The target is a glucose-like IIB component from Mannheimia, or possibly one domain of that protein. It belongs to the phosphotransferase system, which bacteria use to import and phosphorylate sugars.

Target sequence: MFFTKHQVKQGGATHPLTKKENSMSNSLTDKALVVIAALGGKENIVDVYSCITRLRVEVKNTQIVEWDKIKSVGALGVVTSGSVIQSIFGSEAEHYRDEIKRILNI

The binder is a 114-residue nanobody, starting as: QVQLVESGGGLVQAEGSLRLSCLVSGDPLNAVDMGWYRQAPGKQREFVARIDNYGSTTYADSVRGRFTISKDNSKKTLYLQMGSLQPEDTAVYYCRLLGIRNYWGQGTQVTVSS

Modelled complex:
Amino acid sequence: MFFTKHQVKQGGATHPLTKKENSMSNSLTDKALVVIAALGGKENIVDVYSCITRLRVEVKNTQIVEWDKIKSVGALGVVTSGSVIQSIFGSEAEHYRDEIKRILNI
Amino acid sequence: QVQLVESGGGLVQAEGSLRLSCLVSGDPLNAVDMGWYRQAPGKQREFVARIDNYGSTTYADSVRGRFTISKDNSKKTLYLQMGSLQPEDTAVYYCRLLGIRNYWGQGTQVTVSS
């Protein structure tokens, strides 16, 4: 593999991912990393919030967002409202919000 | 420090071919995929192709069937094989690495003459 997956930094916490912890949270963390990348990375992300069914992310530049990658991790749909990317994750929306904020330390 | 350096651009006749390279230096932690974007004069930067860590590829409709993205892990290099080039493919081509951080190369000029 060209790139090696590395330990995900926990926001505000000093505990590294353990083998057991990585196994238990790997799916959500891995998917959140894909969503962050698809949104253009930390530098493109202005704000992260959610409603009950949608992850809502304000971005600086919508032209570099990779829409199909967000759907590939399980979003039922992806829509925009101006600079806000709305990913329809259903009941998982708040989990994605929290995990993204943890990874980005925001 | 992560750096992306593109090469292989130049002047080529219509219907010709070029192979772009992007050398990655440093350790791009938590990288998810790499890709190519391009920007023609007076236009916004647009997506061309990407490849993920599992080898899955995606192409813009305008280049599908003509361009092939690939990578060589041992050389830490991303490639774009461009075939059947047309004047409309004239642009600066940028290598991009996507993850927690977003990295861009400085770009390489591709000019397709009629």

Numbering runs sequentially along each chain, without an antibody scheme. The site on the target combines an aromatic N-terminal tail (Phe2, Phe3), a nonpolar helical patch (Leu33, Val34, Ala37), a loop running from Gly40 toward Lys42 and Glu43, and a charged cluster (Glu66, Asp68, Lys69). Nothing here is measured: every structure and outcome is a computer prediction.

What is the verdict on the first candidate, D52N: tighter, looser or the same binding?

Result: The same, by prediction. Asp52 in CDR2 forms a salt bridge with target Lys69, which neutral asparagine only grazes. The bridge appears dispensable, and the starting sequence remains the working design.

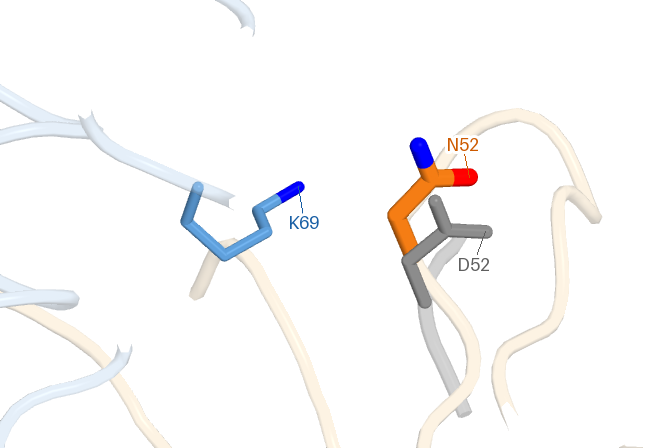
D52N beside target Lys69, with the old side chain gray, the new one orange and target residues blue. These views use one predicted model apiece and draw its polar contacts as dashes; the text follows the consensus of the predictions, so the two can differ.

Does Y54L compromise binding?

Result: No, predicted binding is intact, though no better, so the mutation is left behind. Tyr54 in CDR2 rests against target Met1, whereas leucine finds no lasting partner. That contact seems to contribute little.

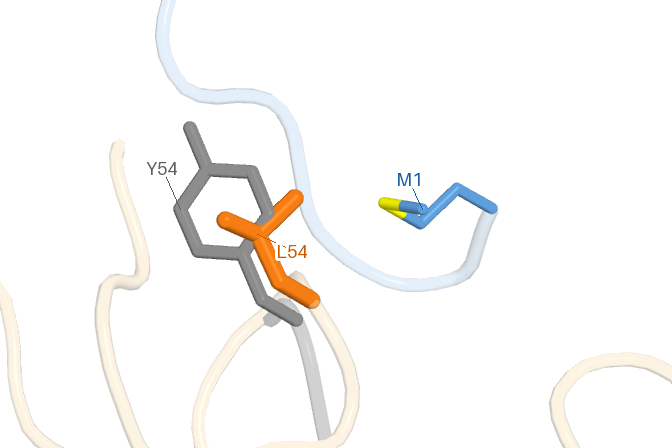
Y54L near target Met1.

What does R50N/R96E do to binding?

Result: It severely impairs predicted binding. Arg50 in CDR2 pairs with target Glu66 and Asp68, while Arg96 in CDR3 pairs with Glu66 and hydrogen-bonds to the target's Ile64 backbone. The candidate cannot be placed reliably. Removing two positive charges and adding a negative one probably suits this acidic patch poorly.

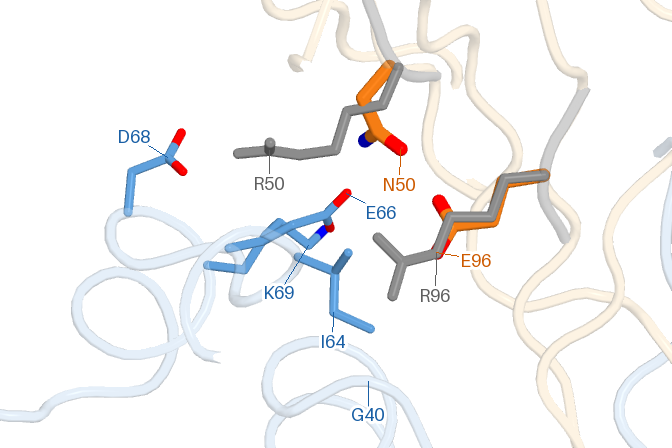
R50N/R96E overlaid on the earlier pose, with target Ile64, Glu66, Asp68 and Lys69.

Is binding tighter, looser or the same with P28Y/T58Y?

Result: Far looser, by prediction. Pro28 in CDR1 lies against target Phe3, and Thr58 in CDR2 just brushes target Asp68. With two tyrosines, no dependable binding arrangement emerges. Their bulk may be responsible, but we cannot separate their effects.

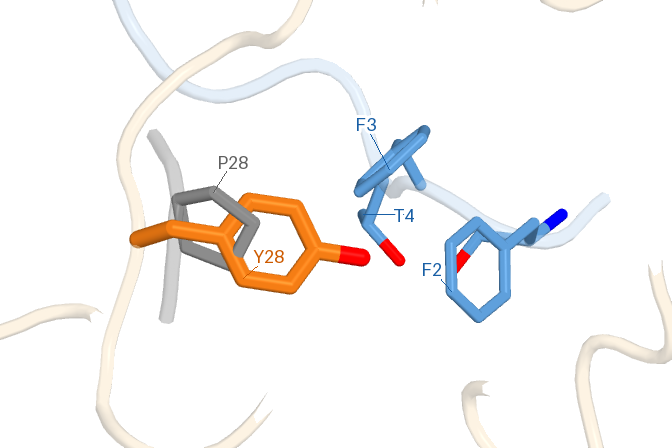
P28Y overlaid on the earlier pose, with target Phe2, Phe3 and Thr4.

Does R101H weaken binding?

Result: No, it strengthens predicted binding and enters the working design. Arg101 in CDR3 makes a salt bridge with target Glu43; histidine stays against that glutamate and hydrogen-bonds to it instead. A compact, less flexible donor may fit here better than a long charged one.

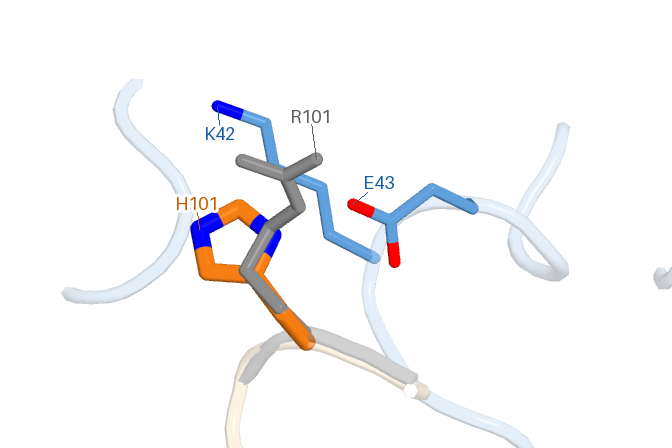
R101H beside target Lys42 and Glu43.

How does D27T affect binding?

Result: It sharply impairs predicted binding. Asp27 in CDR1 hydrogen-bonds to target His6, and with threonine the complex becomes uncertain. The aspartate may secure the target's tail or shape its own loop, so it stays.

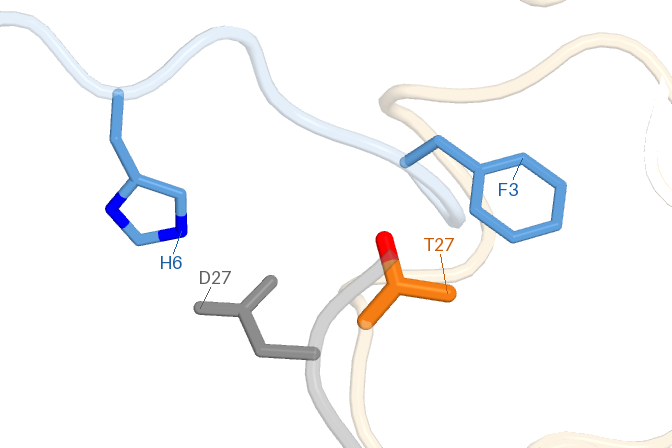
D27T overlaid on the earlier pose, with target Phe3 and His6.

And P28L/L97F: tighter, looser or the same?

Result: Much looser, as modelled. Pro28 and CDR3's Leu97 both touch target Phe3, and the candidate has no trustworthy placement. Enlarging two neighbors of one ring may crowd it, though either mutation could be at fault.

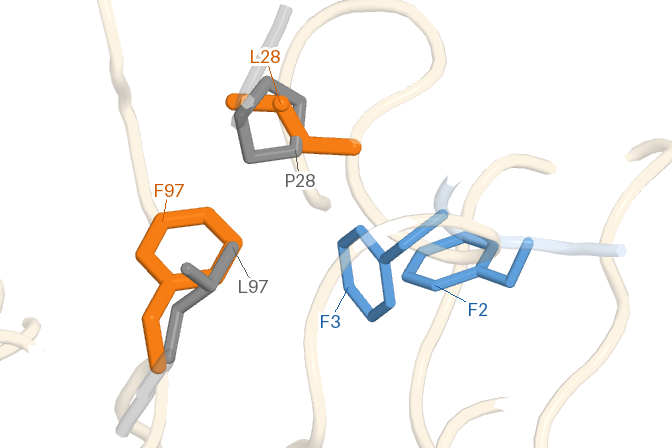
P28L/L97F overlaid on the earlier pose, with target Phe2 and Phe3.

Is binding compromised by L29S/H101E?

Result: Yes, predicted binding is weaker. In CDR1, Ser29 gives up leucine's contact with target His6, while Glu101 loses histidine's hydrogen bond to target Glu43. Framework Asn73 also releases target Phe2. Repulsion between the glutamates is plausible, but is not tested alone.

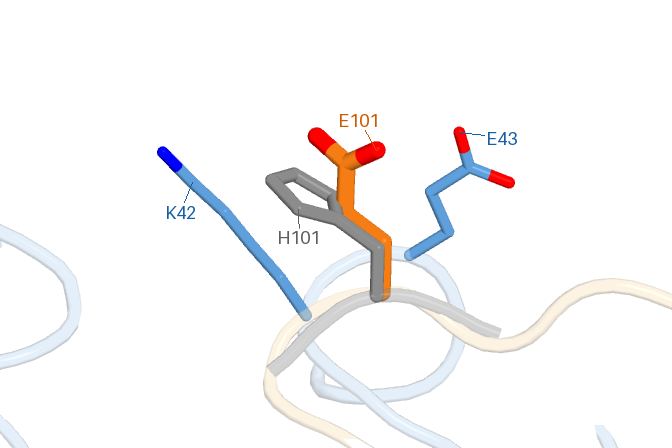
H101E beside target Lys42 and Glu43.

What does L29S/Y54W do to binding?

Result: It enhances predicted binding, and both mutations join the working design. The binder repositions, with Ser29 meeting target Met1 where leucine met His6. Binder Val24 switches from target Phe2 to Phe3, and binder Ala31 does the reverse. Neither tyrosine nor tryptophan at 54 holds a consistent contact here, so the gain may come from the rearranged tail, with neither mutation isolated.

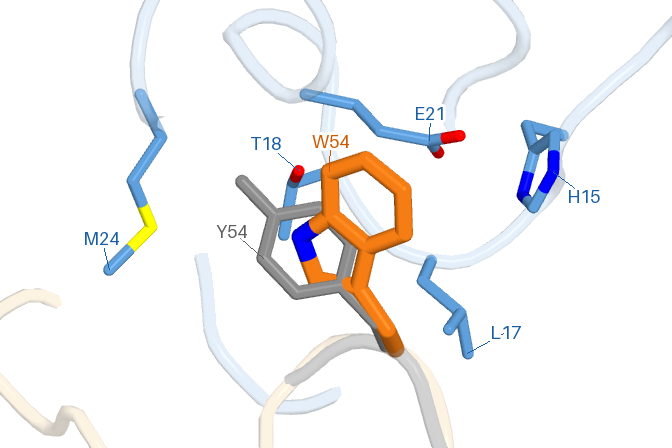
Y54W, with the old binder overlaid on the new pose, near target Leu17, Thr18, Glu21 and Met24.

What is the verdict on R96L: tighter, looser or the same?

Result: Far looser, by prediction. Leucine can supply neither Arg96's salt bridge to target Glu66 nor its hydrogen bond to the Ile64 backbone, and no reliable complex results. This single mutation shows that Arg96 matters, probably through those polar interactions.

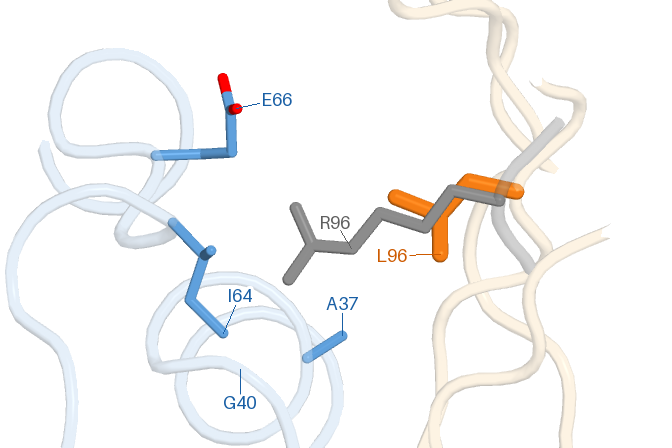
R96L near target Ala37, Gly40, Ile64 and Glu66.

Does N53R/I100V compromise binding?

Result: Yes, the candidate is expected to bind less well. In CDR2, Arg53 keeps asparagine's contact with target Phe2 and adds Met1. In CDR3, Val100 retains the backbone hydrogen bond to target Lys42 but loses isoleucine's contacts with target Leu33 and Ile103. The missing carbon may leave that nonpolar patch underfilled.

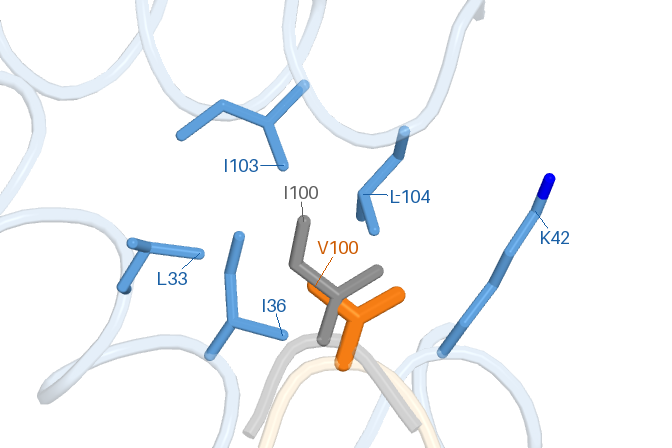
I100V among target Leu33, Ile36, Lys42, Ile103 and Leu104.

How does D33F/L98Y affect binding?

Result: It impairs predicted binding. In CDR1, Phe33 trades a salt bridge with target Lys69 for contacts with that lysine and Ala37. In CDR3, Tyr98 touches target Glu66 as leucine does and adds a hydrogen bond. However, the binder moves, and its Val24, Ser29 and Ala31 lose their tail contacts. Two new rings may be too much bulk.

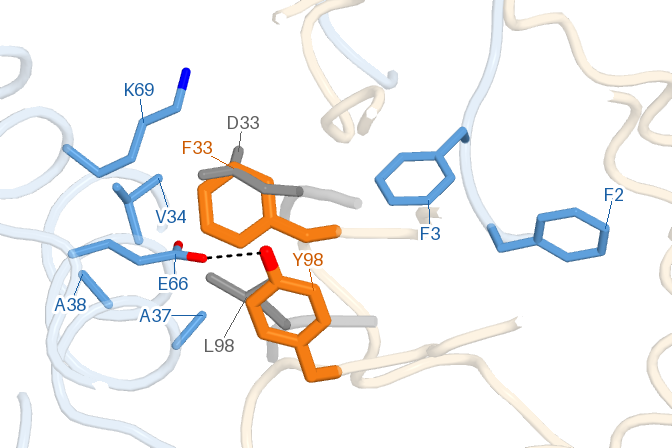
D33F/L98Y near target Val34, Ala37, Glu66 and Lys69.

Does P28G/L98I make binding tighter, looser or the same?

Result: Looser, as computed. Glycine loses Pro28's now faint contacts with target Phe2 and Phe3, while Ile98 turns from target Glu66 to Ala37 and Gly40. Framework Lys71 also lets go of target Phe2. A floppier CDR1 could contribute, but the two mutations are confounded.

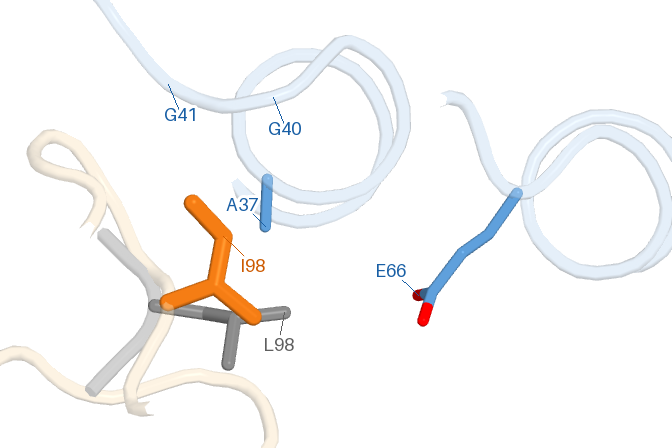
L98I near target Ala37, Gly40, Gly41 and Glu66.

Is binding weakened by N53R/L98A?

Result: No, predicted binding strengthens, and this candidate becomes the working design. Arg53 preserves the contact with target Phe2 and gains a salt bridge to target Asp30. Ala98 leaves target Glu66 and only skims Ala37 and Lys69, while binder Trp54 reaches target Ser23 and Met24. N53R also appeared in a weaker candidate, without this bridge, so context matters. Perhaps the small alanine lets the binder settle where the bridge can form.

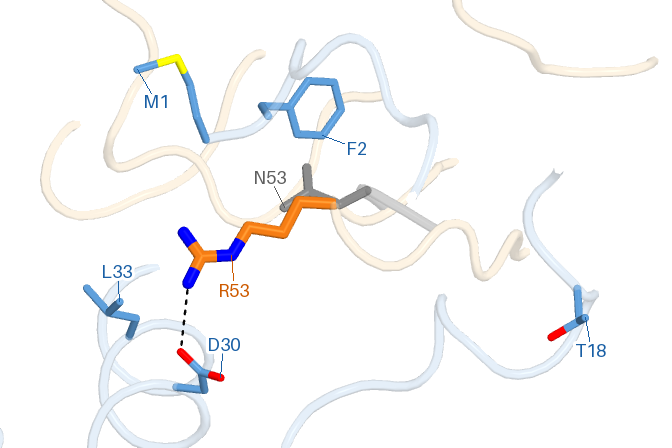
N53R near target Met1, Phe2, Asp30 and Leu33.

What does G99S do to binding?

Result: It greatly impairs predicted binding. Glycine and serine at this CDR3 position both lightly touch target Ile36, Ala37 and Gly41, so local contacts do not explain the loss. The binder does shift, pulling its Ala31 and Arg53 off target Phe2. The loop may need glycine's backbone freedom or tiny size.

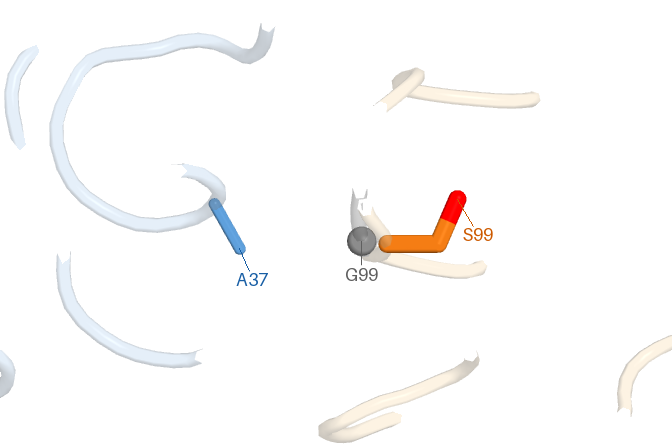
G99S beside target Ala37.

Tighter, looser or the same: where does P28V fall?

Result: About the same, by prediction, so proline stays. Valine loses proline's contact with target Phe3 and merely grazes Phe2. A similarly compact side chain is evidently tolerated, so the earlier losses involving position 28 need not reflect a strict requirement for proline.

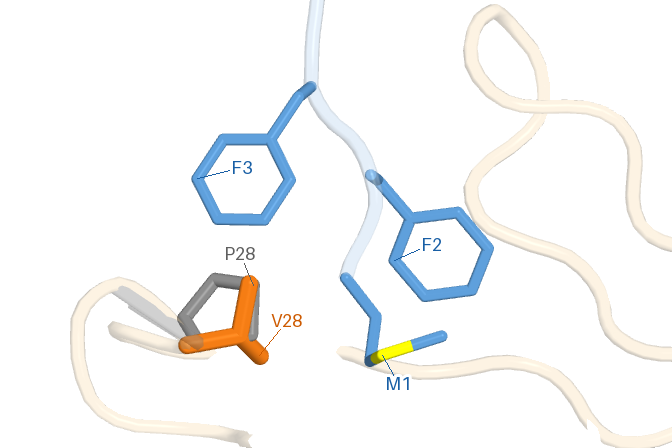
P28V near target Met1, Phe2 and Phe3.

Does V32A compromise binding?

Result: Yes, predicted binding suffers badly. Val32 in CDR1 nestles against target Leu33 and Val34, which alanine scarcely reaches. The binder reorients, and its Ala31 and Arg53 lose target Phe2. Valine's two methyl groups likely help seat it on the helix.

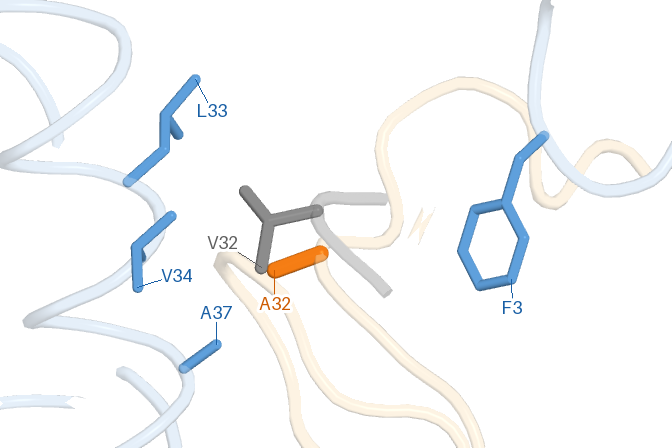
V32A near target Phe3, Leu33, Val34 and Ala37.

What effect does N102I have on binding?

Result: It enhances predicted binding and is carried forward. Asn102 in CDR3 hydrogen-bonds to the backbone of target Gly40; isoleucine instead lies across Gly40 and Gly41. Glycines leave their backbone exposed, and covering that flat surface may be worth more than one hydrogen bond.

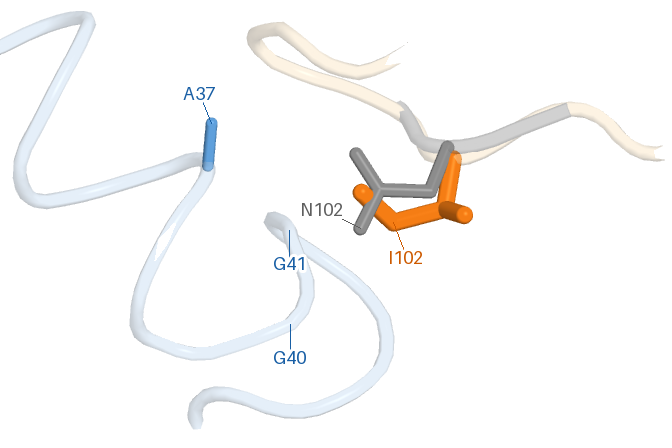
N102I beside target Ala37, Gly40 and Gly41.

This last working design is the best overall, carrying L29S/N53R/Y54W/L98A/R101H/N102I. Its predicted binding is far better than the start's, and its interface is modelled with confidence.

Final sequence: QVQLVESGGGLVQAEGSLRLSCLVSGDPSNAVDMGWYRQAPGKQREFVARIDRWGSTTYADSVRGRFTISKDNSKKTLYLQMGSLQPEDTAVYYCRLAGIHIYWGQGTQVTVSS

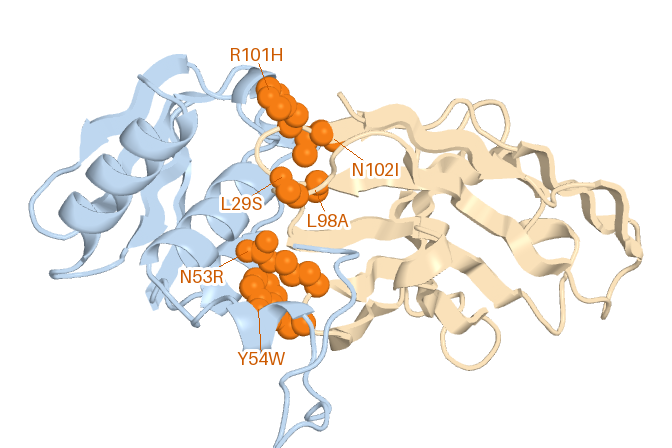
The final complex, with the target pale blue, the binder pale orange and the side chains changed from the start as orange spheres.

So what does this target want? The predictions favor positive charge facing its Glu66 and Asp68, supplied by binder Arg96 and Arg50, with the clearest evidence for Arg96. They favor nonpolar side chains against the helices: binder Val32 on Leu33 and Val34, and probably a full isoleucine at 100 against Leu33 and Ile103. Along the target's Gly40 to Glu43 stretch, they favor glycine at binder position 99, histidine at 101 to hydrogen-bond with Glu43, and isoleucine at 102 over the glycines.

Near the target's aromatic tail, the predictions favor keeping binder Asp27 and a compact residue at 28. Binder Ser29 with Trp54, and Arg53 with Ala98, are supported only as pairs, with Arg53 and Trp54 finally meeting target Asp30. The changes to avoid are removing Arg96, replacing Asp27 with threonine, shrinking Val32 or adding a side chain at 99. Less certainly, because they come from paired mutations, the predictions also disfavor an acid facing target Glu43 and extra bulk around target Phe3 or at binder positions 33 and 98.